The binder covered a mostly helical face of an HPt domain-containing protein from Fulvivirga. That surface combined a patch of leucine, isoleucine and tyrosine with an acidic loop, an exposed arginine and a neighbouring helix bearing histidines and lysines. All structures and outcomes here came from computation, and no affinity was measured.

The target's sequence was: MKQYTDLTYLQELTDNDEELIIQSLKRYFNSSSSQLQSLLKSTDEQDWEGIHNSAHSLFATTQIVGITDLAKALKDIQLLAREKRDFDQIEQDVKQANEIINHSYQEIQAHLDKLQNSQ

The starting design, a three-helix minibinder of 72 residues, was: MRKFSKEFIEDFKELVKRIRTLNEEELKEAKEELEKLLDELADEDMNDEVENYIFAIEIAFSAIEKQEEKMQ

Modelled complex:
């Protein structure tokens, strides 16, 4: 099973402050779910500015958990929406983002479980 | 293991320490200032430095939210 997330940079910046790491993962869950729903809605409505803005917000939010596989897709969505072209490509990239972000929640939960396991 | 310079990490740790000393109204002001900075960075051409600042701001929001929870 492919891992999309990489928490190395989160751990590096926070100097392994576990409380802050947990809070950042919580923020990721909350922000990414809202931003993804906005992206999906804007795409269904063909709302170019909504697509651009949601993809831009998601780019920043997915940095929290190091999802580098999404960086190109989210940047492409932003560019194409700004230029109002290639909607079929936007739909493909949005579908990819939806799959990866939903899969990431399982990865983040597994990390949280490890942090709570004292063995 | 070279995403962030030592100075960037130390600057971020000082920011978190300062956030932890803020009262409720100061936290509100800090959140507003960080939102403005994030908006300004959204207008910049993306590069590694801009991405590092965006990342740090997102984690700073986490620190603010945690501090707000402690005050409730």

Each trial mutated the template, meaning the best design up to that point, and was compared with it. Mutations always refer to the binder.

## Trial 1: Positions 12, 13, 20 and 42

F12M, K13A, R20K and A42Q left predicted affinity essentially unchanged, and the template stayed. The binder lost its salt bridges to the target's D15 and D17 and some contact with L20, while the new glutamine hydrogen-bonded to the backbone of target H56. Either those bridges mattered little, or gains and losses cancelled.

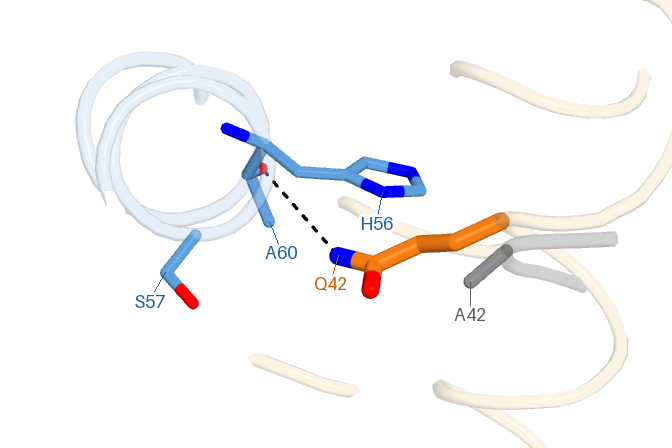
A42Q is shown by target H56, S57 and A60, with the old side chain gray, the new one orange and target residues blue. Here and below, any dashes link polar atoms that lie close in one sampled model; the text counts only contacts that most of the models share.

## Trial 2: Positions 4, 51, 58 and 61

With F4Y, E51D, E58R and F61H, computed binding dropped sharply. The tyrosine kept only L13 of its target partners, and the bridge to target K75 disappeared. Binder positions 58 and 61 both let go of target R27. Replacing that arginine's acidic partner with another positive charge probably contributed.

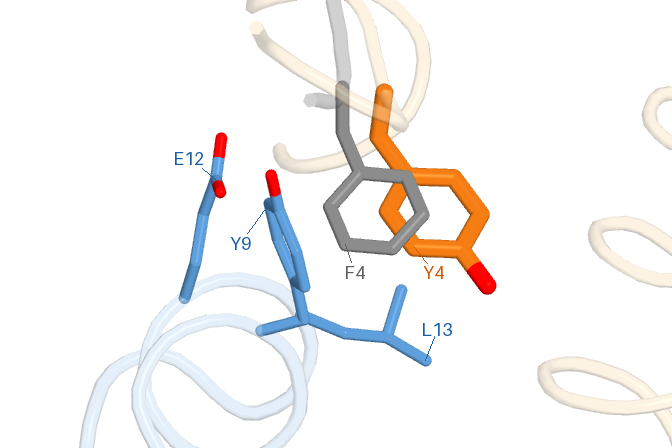
F4Y appears with target Y9, E12 and L13.

## Trial 3: Positions 3, 51, 55 and 65

K3R, E51D, F55A and E65K were predicted to impair binding severely. Binder F55 had nestled among the target's Y9, L10, L13, Q63 and I64, whereas alanine reached only Q63, presumably leaving a hydrophobic hollow unfilled. Salt bridges to target K75 and R27 also broke, so the blame may have been shared.

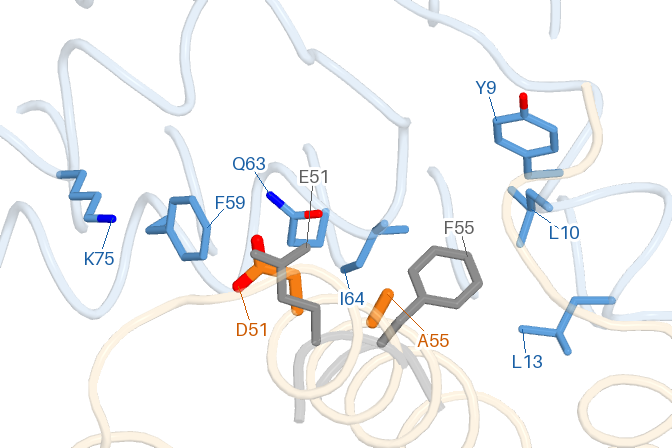
F55A and E51D are drawn with target Y9, L10, L13, F59, Q63, I64 and K75.

## Trial 4: Positions 4 and 62

F4L and S62A outperformed the template in silico and were carried forward. Leucine kept the target's Y9 and L13 but gave up E12. Alanine still lay against target Q23 and S24, without serine's hydrogen bond. A partly buried hydroxyl can cost more to strip of water than its bond repays, but the contacts alone did not explain the gain.

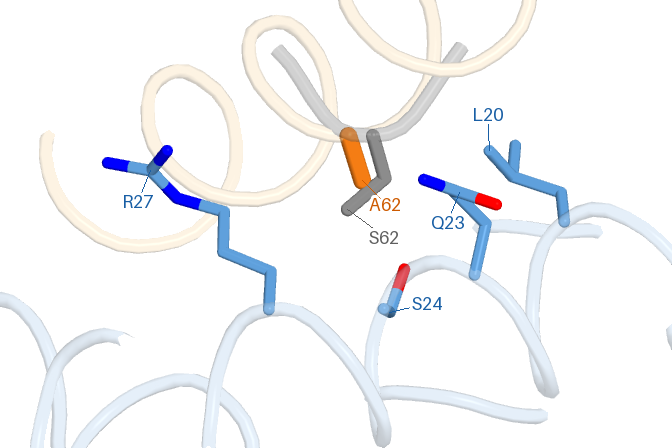
S62A sits beside target L20, Q23, S24 and R27.

## Trial 5: Positions 62 and 69

Predicted affinity decreased steeply with A62I and E69Q. Isoleucine touched more of the target, adding L20 and R27, yet binder I59 lost hold of target L13 and L20. The branched side chain may have wedged the helices apart. The glutamine at 69 also failed to keep a hydrogen bond to target Q23.

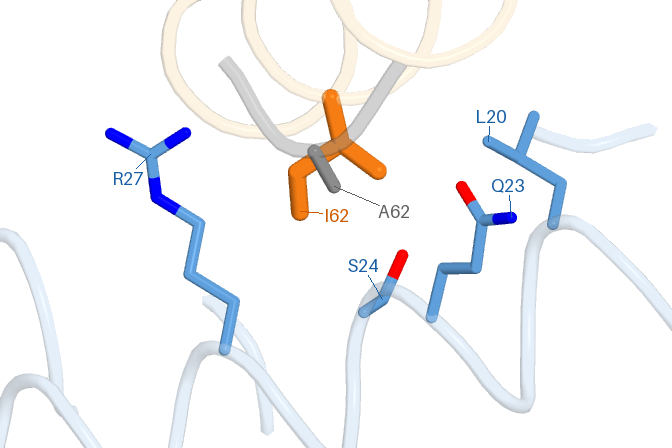
A62I is seen against target L20, Q23, S24 and R27.

## Trial 6: Positions 57 and 61

I57V and F61L made no real difference to the ranking and were not kept. Binder position 57 had no lasting target contact in either form. At 61, leucine leaned on target R27 as phenylalanine had, suggesting that an aromatic ring was optional there.

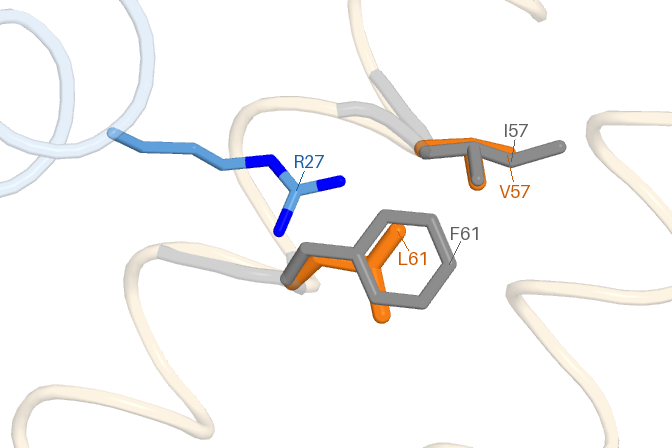
F61L and I57V are pictured with target R27.

## Trial 7: Positions 4 and 12

L4F and F12Y underperformed badly in silico. The restored phenylalanine regained target E12, and the tyrosine still met target L13, while binder L38 slipped off target A60. These contacts offered little explanation. Undoing F4L may have cost something, as may adding a hydroxyl near a hydrophobic patch.

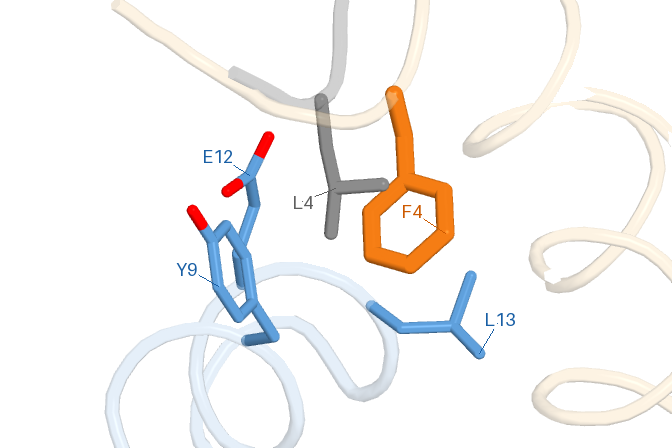
L4F is shown beside target Y9, E12 and L13.

## Trial 8: Positions 13, 56, 59 and 61

K13A, A56L, I59Y and F61W ranked much worse, and the binder could no longer be placed reliably on the target. Binder I59 had fitted among the target's L10, L13, L20 and I64, where tyrosine was plausibly too large. Positions 56 and 61 grew too, so crowding could have had several sources.

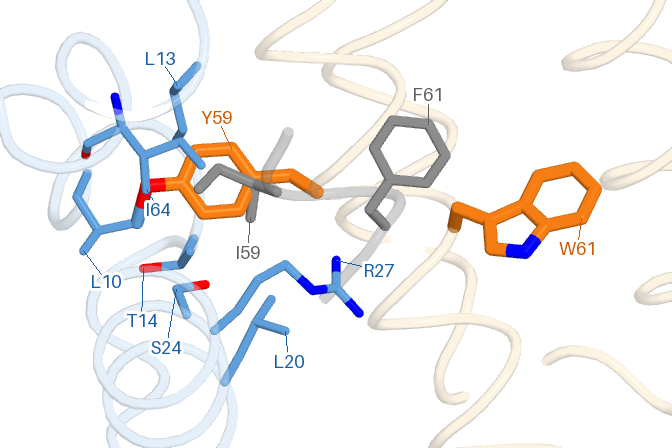
I59Y and F61W appear with target L10, L13, L20, R27 and I64.

## Trial 9: Positions 54 and 58

Computed binding went down heavily with I54Q and E58Y. Binder I54 had rested against the target's F59 and A60, but the polar glutamine only grazed H56 and A60. Tyrosine at 58 stayed near target A60 and I64 without the salt bridge to R27. Both hydrophobic cover and charge pairing had been given up.

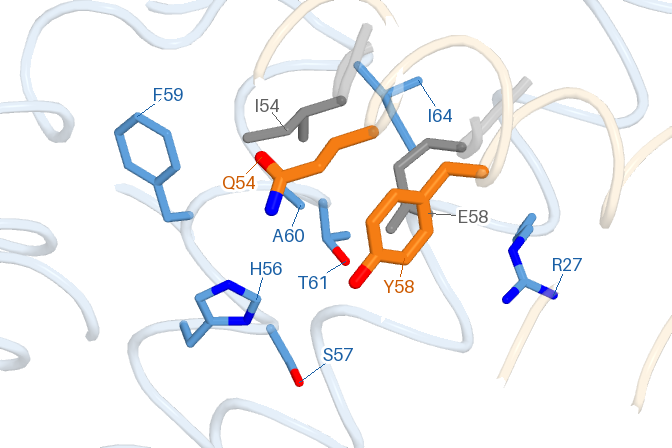
E58Y and I54Q are drawn with target R27, H56, F59, A60 and I64.

## Trial 10: Positions 2, 3, 42 and 58

R2Q, K3E, A42D and E58R produced a large fall in predicted affinity. The first two lay at the fringe, and the aspartate gained a hydrogen bond to target H56. As in trial 2, arginine at 58 forfeited the bridge to target R27, making charge repulsion a likely factor, although it was never tested alone.

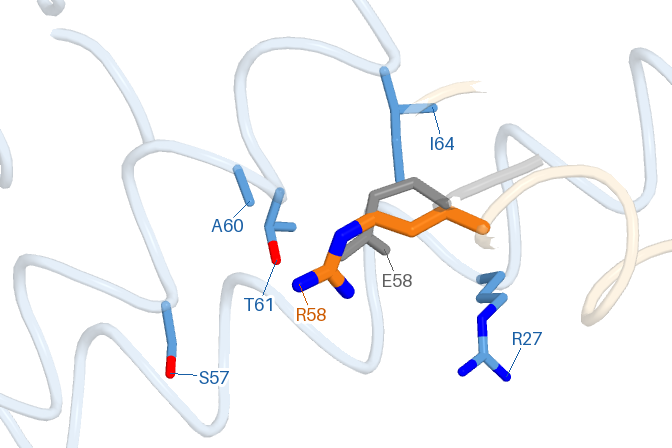
E58R is shown among target R27, A60, T61 and I64.

## Trial 11: Positions 46 and 59

After M46W and I59V, computed binding held level and the template remained. Tryptophan kept the target's F59 and K75 and added Q78. Valine retained target L10, L13 and L20 but fell short of I64. This site apparently tolerated a slightly smaller aliphatic side chain.

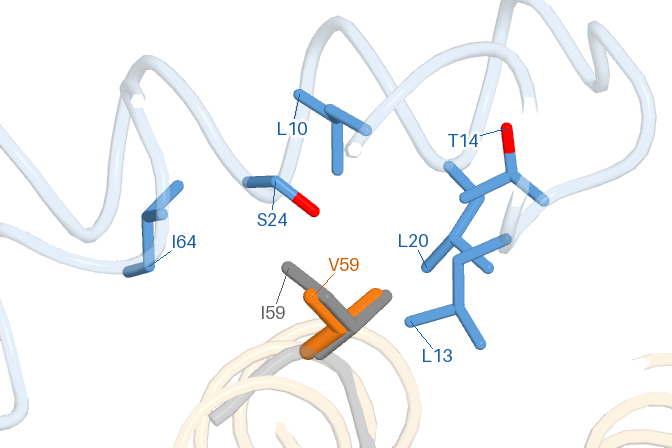
I59V sits among target L10, L13, L20 and I64.

## Trial 12: Positions 46, 61, 65 and 69

M46N, F61Y, E65W and E69H ranked far below the template. Asparagine kept target F59 but lost K75, and tyrosine stayed against target R27. The other two mutations removed a salt bridge to R27 and a hydrogen bond to target Q23. Losing these polar links together may have mattered.

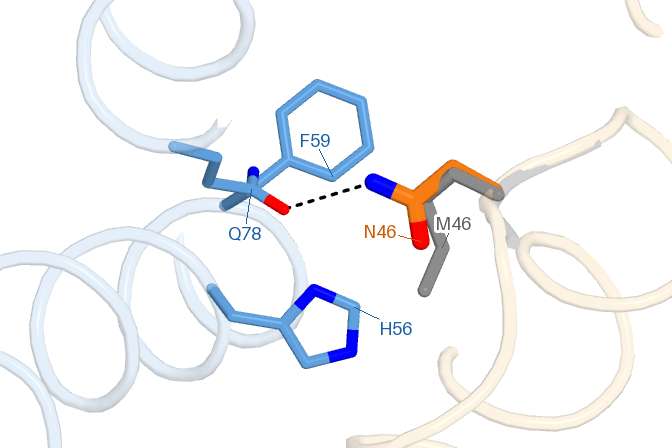
M46N appears with target H56, F59 and Q78, the old binder overlaid on the new pose.

## Trial 13: Positions 16, 38, 46 and 59

V16W, L38H, M46Y and I59Y were predicted to impair binding greatly, and no trustworthy arrangement of the complex emerged. I59Y was the only mutation shared with trial 8, strengthening the suspicion that it overfilled the target's leucine patch. Tryptophan at 16, where valine had just brushed target L20, could have added to the crowding.

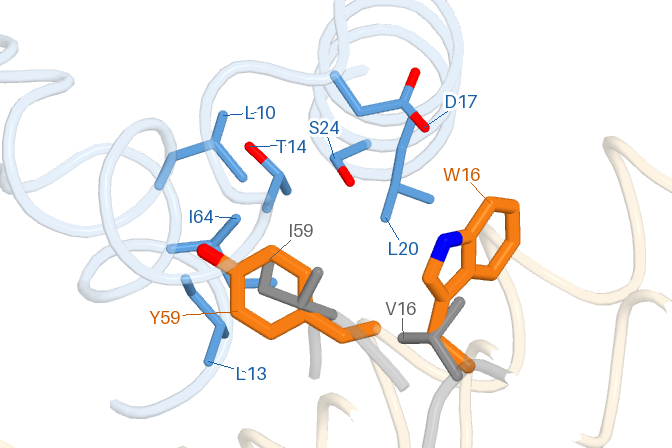
I59Y and V16W are pictured with target L10, L13, D17, L20 and I64.

## Trial 14: Positions 1 and 58

M1Y and E58T performed on a par with the template in silico and were not adopted. Binder position 1 still touched target Y9. Threonine gave up the bridge to target R27 but hydrogen-bonded to the backbone of target A60. The bridge therefore seemed replaceable, perhaps provided that another polar contact took over.

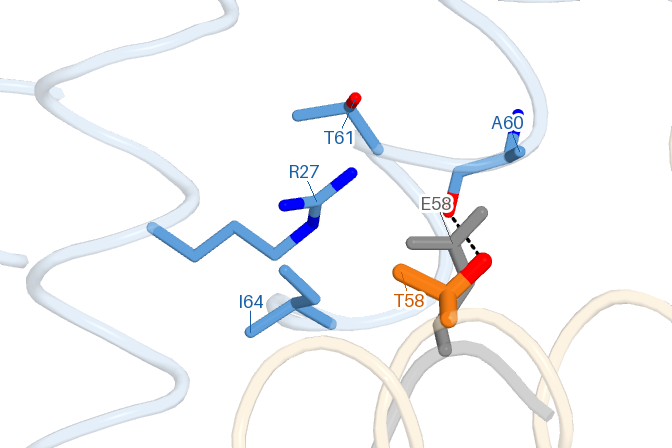
E58T is seen with target R27, A60, T61 and I64.

## Trial 15: Positions 38 and 58

L38P and E58P sent computed binding sharply down. Binder position 38 lost target A60, and 58 retained only target I64. Both sat in helices, where proline cannot donate the usual backbone hydrogen bond, so distortion of the binder was a likely cause.

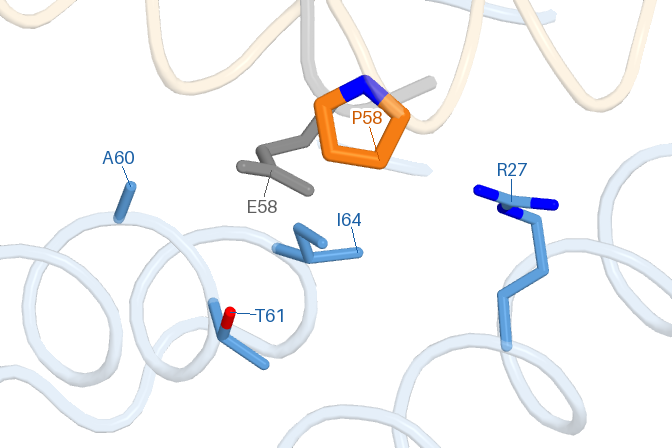
E58P is drawn beside target R27, A60, T61 and I64.

## Trial 16: Positions 2, 12, 20 and 39

Predicted affinity decreased substantially with R2I, F12T, R20D and D39S. None of the new side chains held onto the target. Threonine abandoned target L13, as did binder L4 and F8, suggesting that a hydrophobic cluster had loosened. Aspartate at 20 also put a like charge where arginine had paired with target D17.

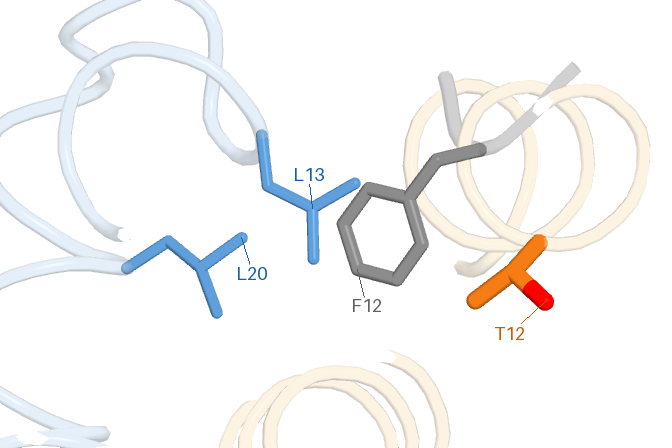
F12T is shown with target L13 and L20.

## Trial 17: Positions 44, 55, 58 and 66

E44R, F55L, E58Q and K66L were predicted to improve binding, and together they formed the new template. Leucine at 55 kept the target's Y9, L13 and I64. Glutamine hydrogen-bonded to both target R27 and the A60 backbone. Leucine at 66 traded a salt bridge with target E19 for hydrophobic contact with L20, and the backbone at 44 bonded to target K75. No single mutation could be credited.

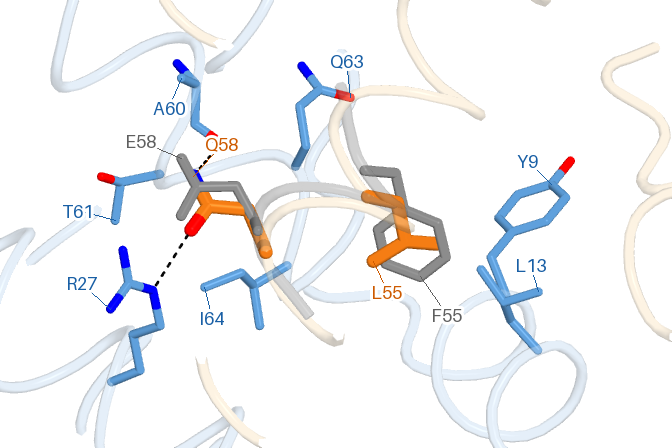
F55L and E58Q appear with target Y9, L13, R27, A60, Q63 and I64.

## Trial 18: Positions 8 and 55

F8W and L55T ranked markedly worse. Tryptophan still touched target L13. Threonine gained a hydrogen bond to the backbone of target Q63 but lost Y9 and I64. As with alanine in trial 3, a small side chain probably left this hydrophobic site underfilled.

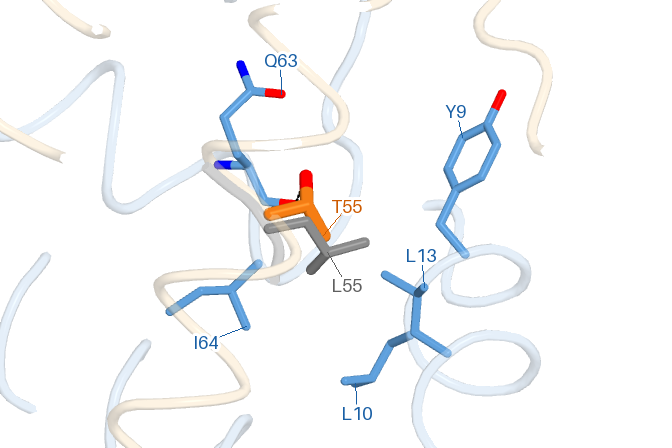
L55T sits near target Y9, L10, L13, Q63 and I64.

## What the predictions favored

The best design came from trial 17. It carried F4L, E44R, F55L, E58Q, S62A and K66L, and outperformed the starting design in silico.

Its sequence was: MRKLSKEFIEDFKELVKRIRTLNEEELKEAKEELEKLLDELADRDMNDEVENYILAIQIAFAAIELQEEKMQ

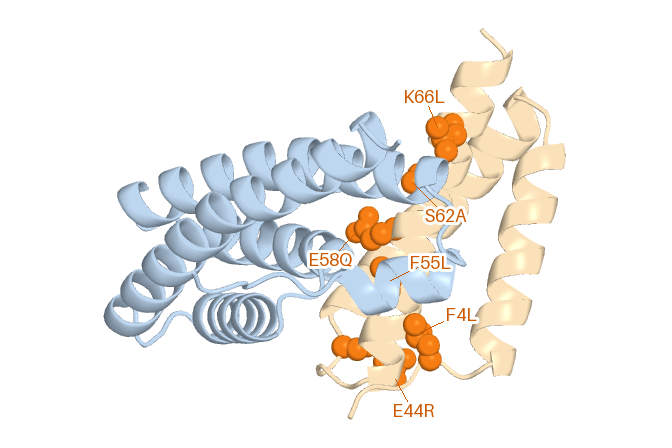
The whole final complex is shown with the target pale blue, the binder pale orange and side chains that differ from the start as orange spheres.

The predictions favored close hydrophobic cover of the target's Y9, L10, L13, L20 and I64. On the binder, that meant leucine or phenylalanine at 55, isoleucine or valine at 59, and sizeable nonpolar residues at 4, 8 and 12, with leucine at 66 extending the cover. Small alanine suited position 62, against target Q23 and S24, while L38, M46 and I54 covered the target's F59 and A60.

Around target R27, the better-ranked designs had glutamine, glutamate or threonine at binder position 58, a hydrophobic residue at 61 and glutamate at 65. The bridges to target D15 and D17 seemed more negotiable.

Because mutations came in groups, the warnings remained inferences. The predictions argued against small residues at binder positions 12 and 55, a polar one at 54, tyrosine at 58 or 59, bulk at 62, proline within helices, and positive charges facing target R27.